# Mutating a nanobody against a fungal enoyl-CoA hydratase

The starting design is a 125-residue nanobody that sits on a mostly helical patch of a fungal enoyl-CoA hydratase, using all three CDR loops.

Target sequence: MSVPKLETVVITLFKNGVAEIAFNRPKRYNALSPQSYKDWLHALKWAADTNDVKVAVLTGRGKLYTSGQELVLPDPDKKEMQRRRDTTRAVVSAMIQFPKILIGAVNGPSIGFGTTTLALCDVVYAVPEATFTTPFMKLESWVLRKRMRCL

Starting nanobody: EVQLVESGGGLVEAGGSLRLSCVASGLTFSINSMAWFRQVPGQEREFVSHIGLYSGSTYYADSVKGRFTISRDNAKNAMYLQMNELKPDDTAVYYCAARNFFNRDVTNPELYQFWGQGTQVTVSS

In CDR1, Phe29 rests against target Asp86 and Ala90, while its backbone and Asn32 both hydrogen-bond to target Lys45. In CDR2, Tyr54 lies against target His42, Lys45 and Trp46, and Ser55 hydrogen-bonds to target Asp49 and touches Thr50. In CDR3, Phe102 covers target Lys45, Ala48, Ala94, Gln97 and Pro99.

Numbering is sequential along each chain and follows no antibody scheme. Every structure and binding outcome here is computed, and none has been measured. Each design is compared with its parent, the best design so far.

## 1. F29L, Y54Q and F102V

This variant is predicted to be a much weaker binder than the parent. It has no reliable pose, so only the old contacts can guide us. Each CDR loses an aromatic ring that lay against the target, including Phe102, which spanned two helices. Lost packing is a likely cause, but the three mutations cannot be separated.

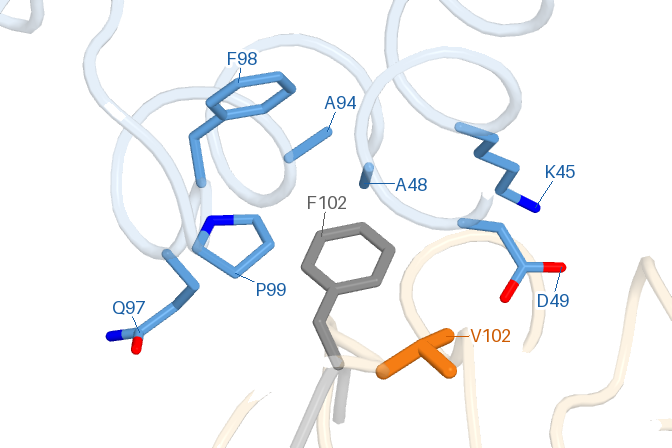
F102V, with the old side chain in gray, the new one in orange, and target residues including Lys45, Ala94 and Pro99 in blue. In every panel, a dashed line is a polar contact in that particular model; a bond that most other predictions lack is treated as absent in the text.

## 2. Y54D

If Y54D is introduced, binding is expected to weaken sharply. The CDR2 tyrosine lay against target His42, Lys45 and Trp46, whereas the variant cannot be placed with confidence. Aspartate might seem a good partner for a lysine, but it is short and costly to remove from water, and probably cannot replace the ring's broad surface.

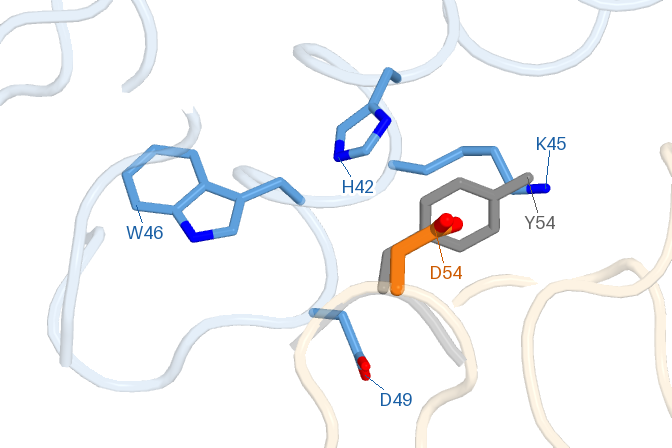
Y54D beside target His42, Lys45, Trp46 and Asp49.

## 3. N32F and F101V

The predicted consequence of N32F with F101V is greatly weakened binding, with no dependable pose. Phenylalanine adds bulk to CDR1 and cannot supply the hydrogen bond Asn32 made to target Lys45. Phe101 in CDR3 only grazed target Gln97, so position 32 is the more obvious suspect, though neither mutation is isolated.

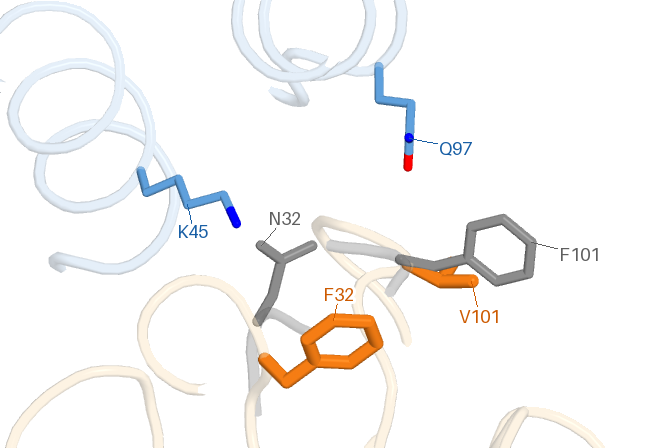
N32F and F101V laid onto the parent's pose, with target Lys45 and Gln97.

## 4. F29P and Y54Q

This variant loses much of its predicted affinity, and its placement is uncertain. Proline removes the ring that met target Asp86 and Ala90, and constrains the CDR1 backbone where it bonded to Lys45. Glutamine removes the CDR2 ring beside target His42 and Trp46. Either change could account for the loss.

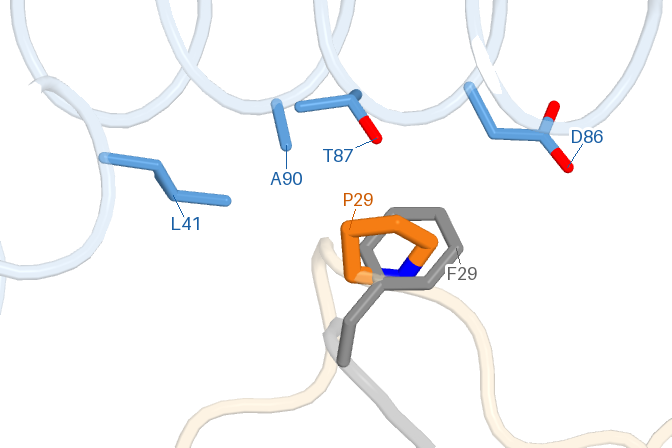
F29P near target Leu41, Asp86, Thr87 and Ala90.

## 5. Y54F

The Y54F variant is modelled as a weaker binder than the parent, though the drop is smaller than with aspartate. Phenylalanine keeps the ring that met target His42, Lys45 and Trp46, yet no convincing pose emerges. This suggests that both ring and hydroxyl matter, although the parent's contacts show no specific partner for the hydroxyl.

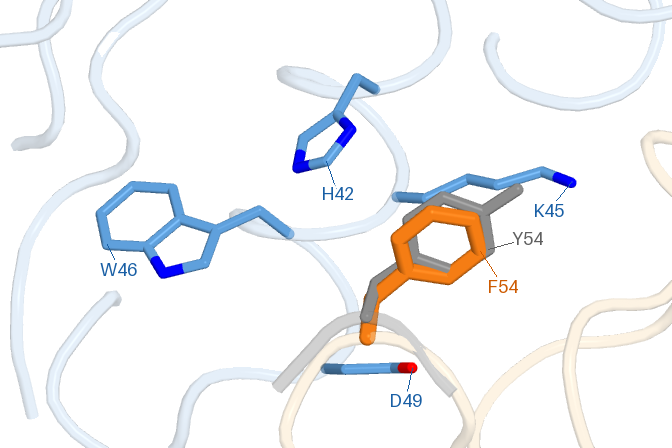
Y54F with target His42, Lys45, Trp46 and Asp49.

## 6. I31L and N32S

If these two CDR1 mutations are introduced, predicted binding falls steeply. Ile31 only brushed target Lys45, while Asn32 both lay against it and hydrogen-bonded to it. Serine may be too short to do the same, and leucine may alter the loop's shape. Without a trustworthy pose, both possibilities remain open.

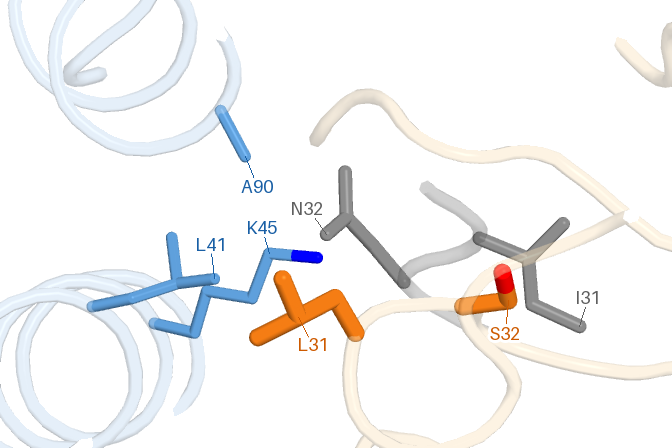
I31L and N32S overlaid on the parent's pose, near target Leu41, Lys45 and Ala90.

## 7. F29I

The computed consequence of F29I is strengthened binding, and this design becomes the parent. Binder residue 29 trades its packing against target Asp86 and Ala90 for Leu41 and Thr87, keeping its backbone hydrogen bond to Lys45. Nearby, binder Leu27 now rests against target Asp86.

Isoleucine is compact, hydrophobic and branched close to the backbone. It plausibly fits against Leu41 better than a flat ring does, while letting more of CDR1 settle onto the target.

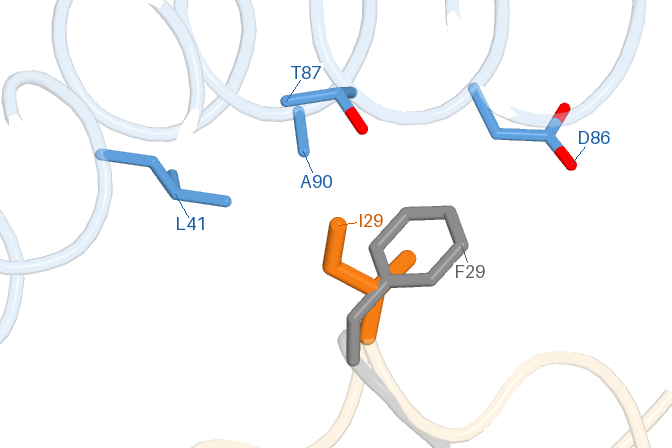
F29I among target Leu41, Asp86, Thr87 and Ala90.

## 8. I29Y, S30D and F102N

This variant loses a great deal of predicted affinity and has no well-defined pose. Tyrosine puts a large ring where Ile29 met target Leu41 and Thr87, and aspartate adds charge where Ser30 skimmed Lys45. Asparagine makes binder position 102 small and polar over a largely nonpolar patch. Disrupted hydrophobic packing is a reasonable guess, but no single mutation can be blamed.

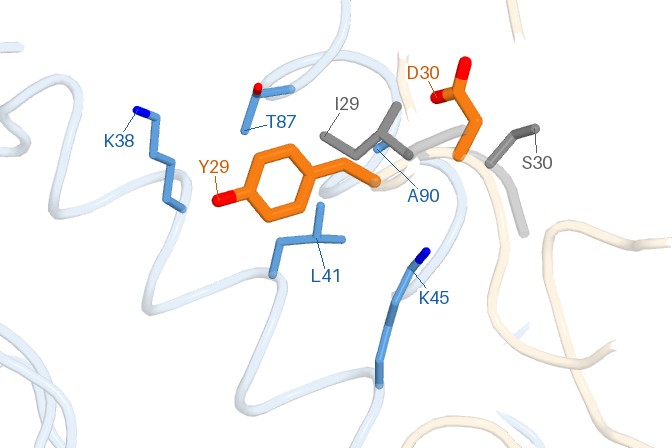
I29Y and S30D with target Lys38, Leu41, Lys45, Thr87 and Ala90.

## 9. I31T and S55Y

With I31T and S55Y introduced, binding is expected to weaken greatly. Ser55 in CDR2 sat against target Asp49 and Thr50 and hydrogen-bonded to the former, in a space that may not admit tyrosine. Threonine makes CDR1 position 31, at the edge of target Lys45, smaller and more polar. The variant's placement is too uncertain to show which matters.

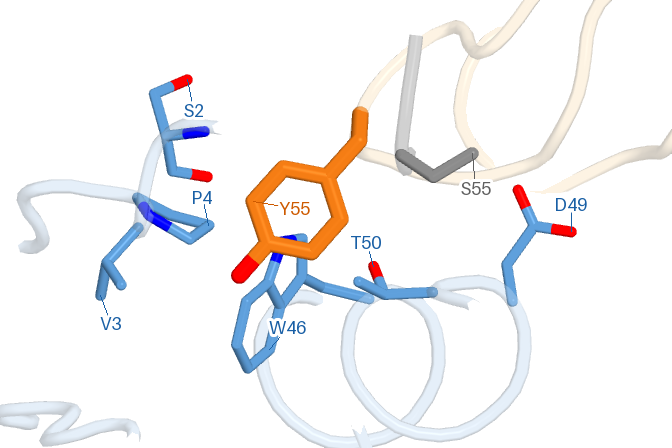
S55Y laid onto the parent's pose, with target residues including Trp46, Asp49 and Thr50.

## 10. N32R, Y54H and F101W

The predicted result of these mutations is much weaker binding, with no settled pose. Arginine replaces a hydrogen-bond partner of target Lys45 with a positive charge that could repel it. Histidine offers a smaller, more polar ring to target His42 and Trp46, and tryptophan enlarges a residue that hardly reached Gln97. Any of these could contribute.

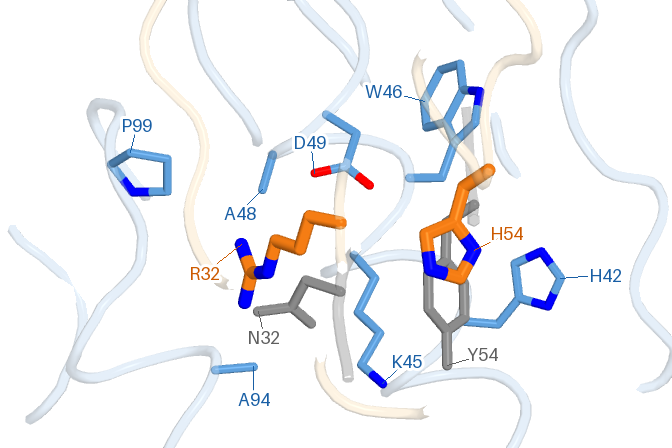
N32R and Y54H with target residues including His42, Lys45, Trp46 and Asp49.

## 11. I29F, I31L and N100D

This variant suffers a large loss of computed affinity and cannot be positioned reliably. Restoring Phe29 undoes the favorable mutation of design 7, presumably giving up the fit against target Leu41 and Thr87. Binder Ile31 and Asn100 (in CDR3) made only glancing contact with target Lys45 and Gln97, respectively, so the contacts say little about their share.

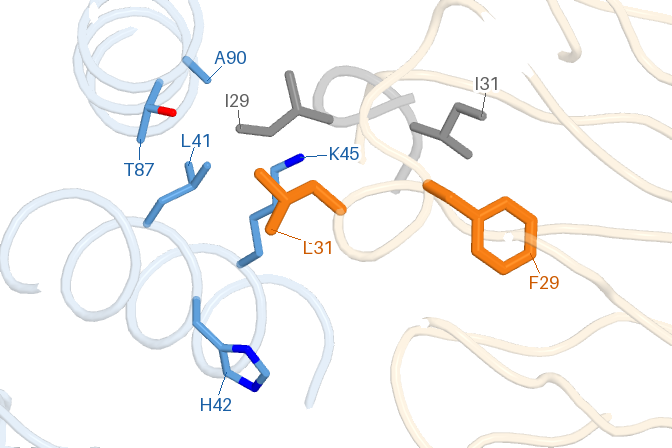
I29F and I31L overlaid on the parent's pose, near target Leu41, Lys45 and Thr87.

## 12. I29F, Y54Q and N100Y

This variant is predicted to bind far more weakly than the parent, again without a credible pose. It combines the reversion at 29 with loss of the Tyr54 ring and added bulk near target Gln97. Y54Q has appeared only alongside other mutations, but the single changes in designs 2 and 5 make it a plausible contributor.

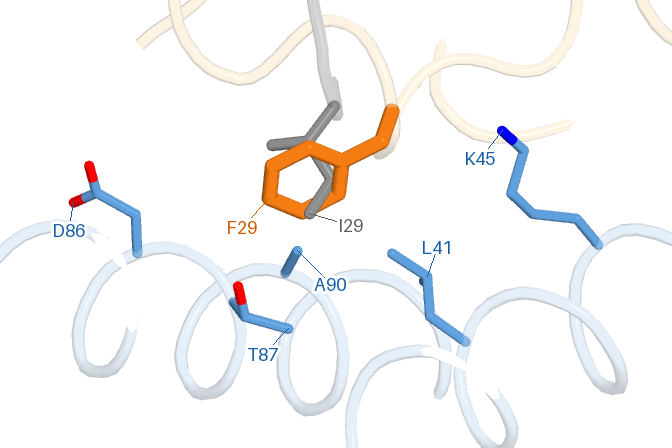
I29F beside target Leu41, Lys45, Asp86, Thr87 and Ala90.

## 13. S55A

If S55A is introduced, modelled binding weakens drastically and the pose becomes uncertain. The parent's serine hydrogen-bonds to target Asp49 and also touches Thr50. Alanine removes only the hydroxyl, so crowding is an unlikely explanation. In this parent, the hydroxyl seems important either for holding Asp49 or for shaping CDR2.

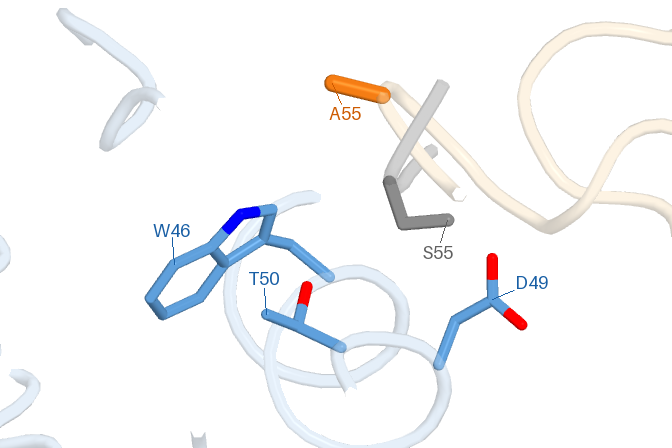
S55A laid onto the parent's pose, beside target Trp46, Asp49 and Thr50.

## 14. I31L

The predicted consequence of I31L alone is greatly weakened binding, with no clear placement. Ile31 has little contact with target Lys45, so direct packing does not explain this. Moving the side-chain branch may disturb how CDR1 is supported. This mutation could also account for much of the loss in designs 6 and 11.

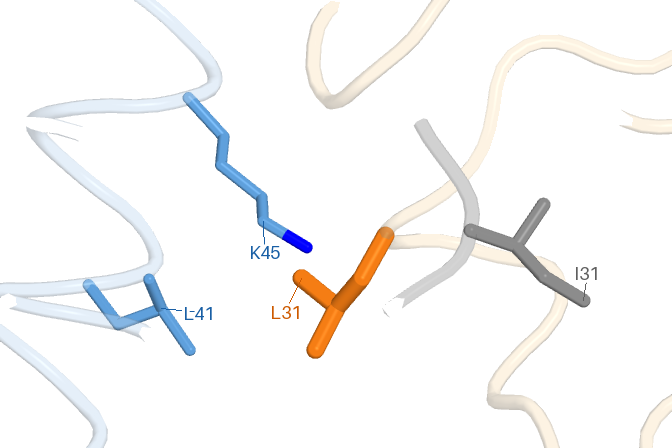
I31L overlaid on the parent's pose, with target Leu41 and Lys45.

## 15. G52F and F101R

This variant gains predicted affinity, and both mutations are carried forward. Gly52 in CDR2 scarcely reached target Asp49, whereas phenylalanine lies against it. Arg101 in CDR3 stays as marginal to target Gln97 as Phe101 was.

Binder Ser55 loses its hydrogen bond to Asp49, so that bond is dispensable in this setting. The new packing may compensate, but a contribution from the arginine cannot be excluded.

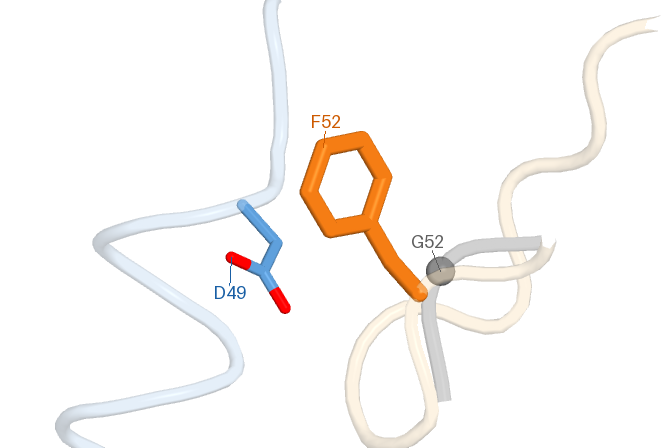
G52F next to target Asp49.

## 16. L27E and F52M

This variant is expected to be a weaker binder than the parent. Leu27 in CDR1 rested against target Asp86, and glutamate now places a negative charge close to that acid. Met52 still contacts target Asp49, and binder Ser55 regains its hydrogen bond there. Charge repulsion is the most visible explanation, although losing the ring at 52 may also cost something.

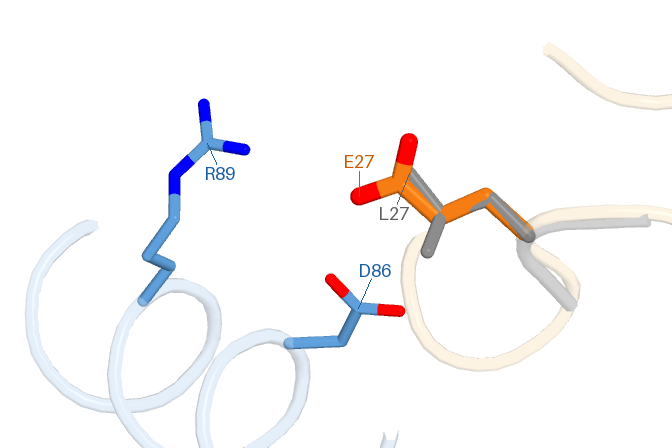
L27E near target Asp86 and Arg89.

## 17. S30D, N32D and N103G

If these mutations are introduced, binding is predicted to improve, and all three are kept. In CDR1, Asp32 forms a salt bridge with target Lys45 where asparagine made a hydrogen bond, though it also sits near the like-charged Asp49. Binder residue 30 goes from brushing Lys45 to bonding with it through the backbone, while Ile29 and Ile31 lose their backbone bonds to it.

In CDR3, position 103 has no steady target contact before or after, but Phe102 gains contact with target Phe98. Better charge pairing around Lys45 is a plausible reason for the gain, though the credit belongs to the set.

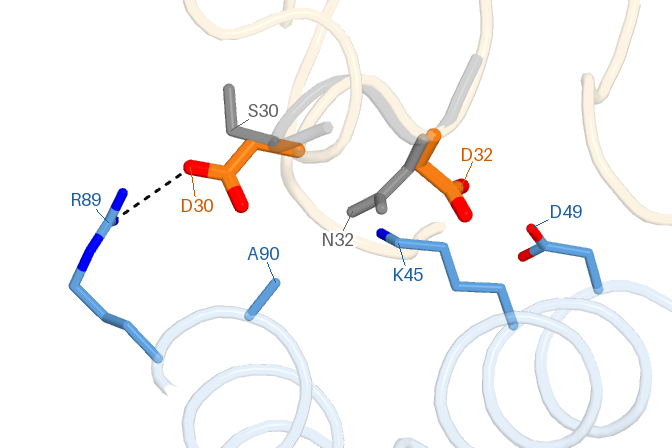
N32D and S30D with target Lys45, Asp49, Arg89 and Ala90.

## 18. S55F and F102Y

This variant loses predicted affinity by a wide margin and yields no reliable pose, so the parent stays. Phenylalanine replaces the small, polar Ser55 against target Asp49. Tyrosine adds a hydroxyl to the CDR3 ring that covered target Ala48, Ala94, Phe98 and Pro99. Losing the serine, burying an unpaired hydroxyl, or both could be responsible.

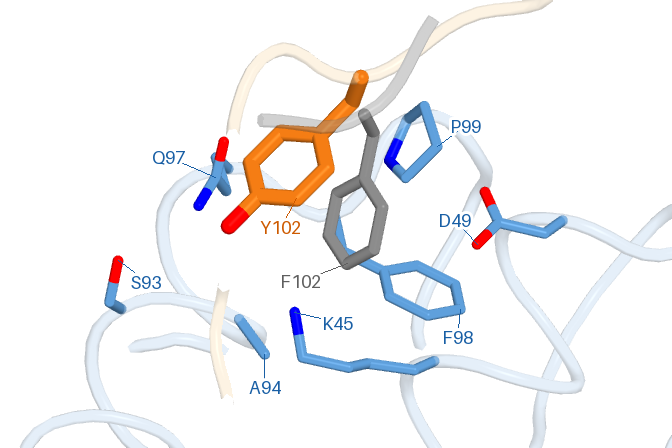
F102Y laid onto the parent's pose, with target residues including Ala94, Gln97, Phe98 and Pro99.

## The best design and what the target favors

Design 17 is the best overall, carrying F29I, S30D, N32D, G52F, F101R and N103G. It is predicted to bind far better than the start, with moderate confidence in the modelled interface.

Final sequence: EVQLVESGGGLVEAGGSLRLSCVASGLTIDIDSMAWFRQVPGQEREFVSHIFLYSGSTYYADSVKGRFTISRDNAKNAMYLQMNELKPDDTAVYYCAARNRFGRDVTNPELYQFWGQGTQVTVSS

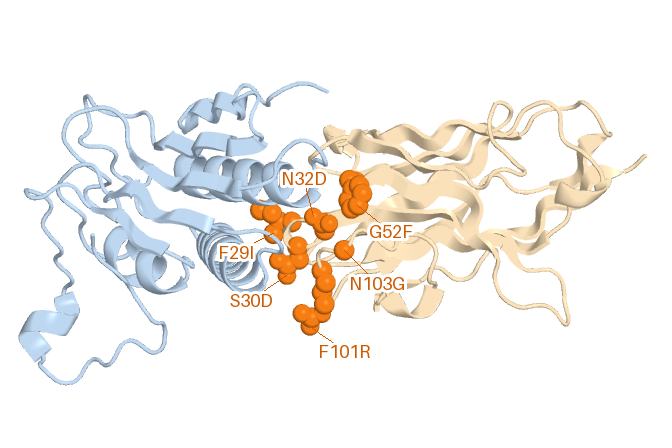
The whole final complex, with the target in pale blue, the binder in pale orange and side chains that differ from the start as orange spheres.

The predictions favor a binder that surrounds target Lys45, with a salt bridge from Asp32, a backbone hydrogen bond from Asp30, and the rings of Tyr54 and Phe102 alongside. Tyrosine is preferred even to phenylalanine at 54. Phe102 also covers the largely nonpolar patch around target Ala94 and Pro99, and every design replacing it fares much worse, though always with other mutations present.

In CDR1, the predictions favor isoleucine at 29 against target Leu41, isoleucine over leucine at 31, and a nonpolar Leu27 beside target Asp86. Around target Asp49, the favored design has Phe52 for packing, a small polar Ser55, and Arg104 hydrogen-bonding to the target backbone.

They argue most directly against Y54D, Y54F, S55A and I31L, each tested alone. More tentatively, they disfavor an acid at binder position 27, bulk or positive charge at 32, a large ring at 55, and a smaller or more polar side chain at 102.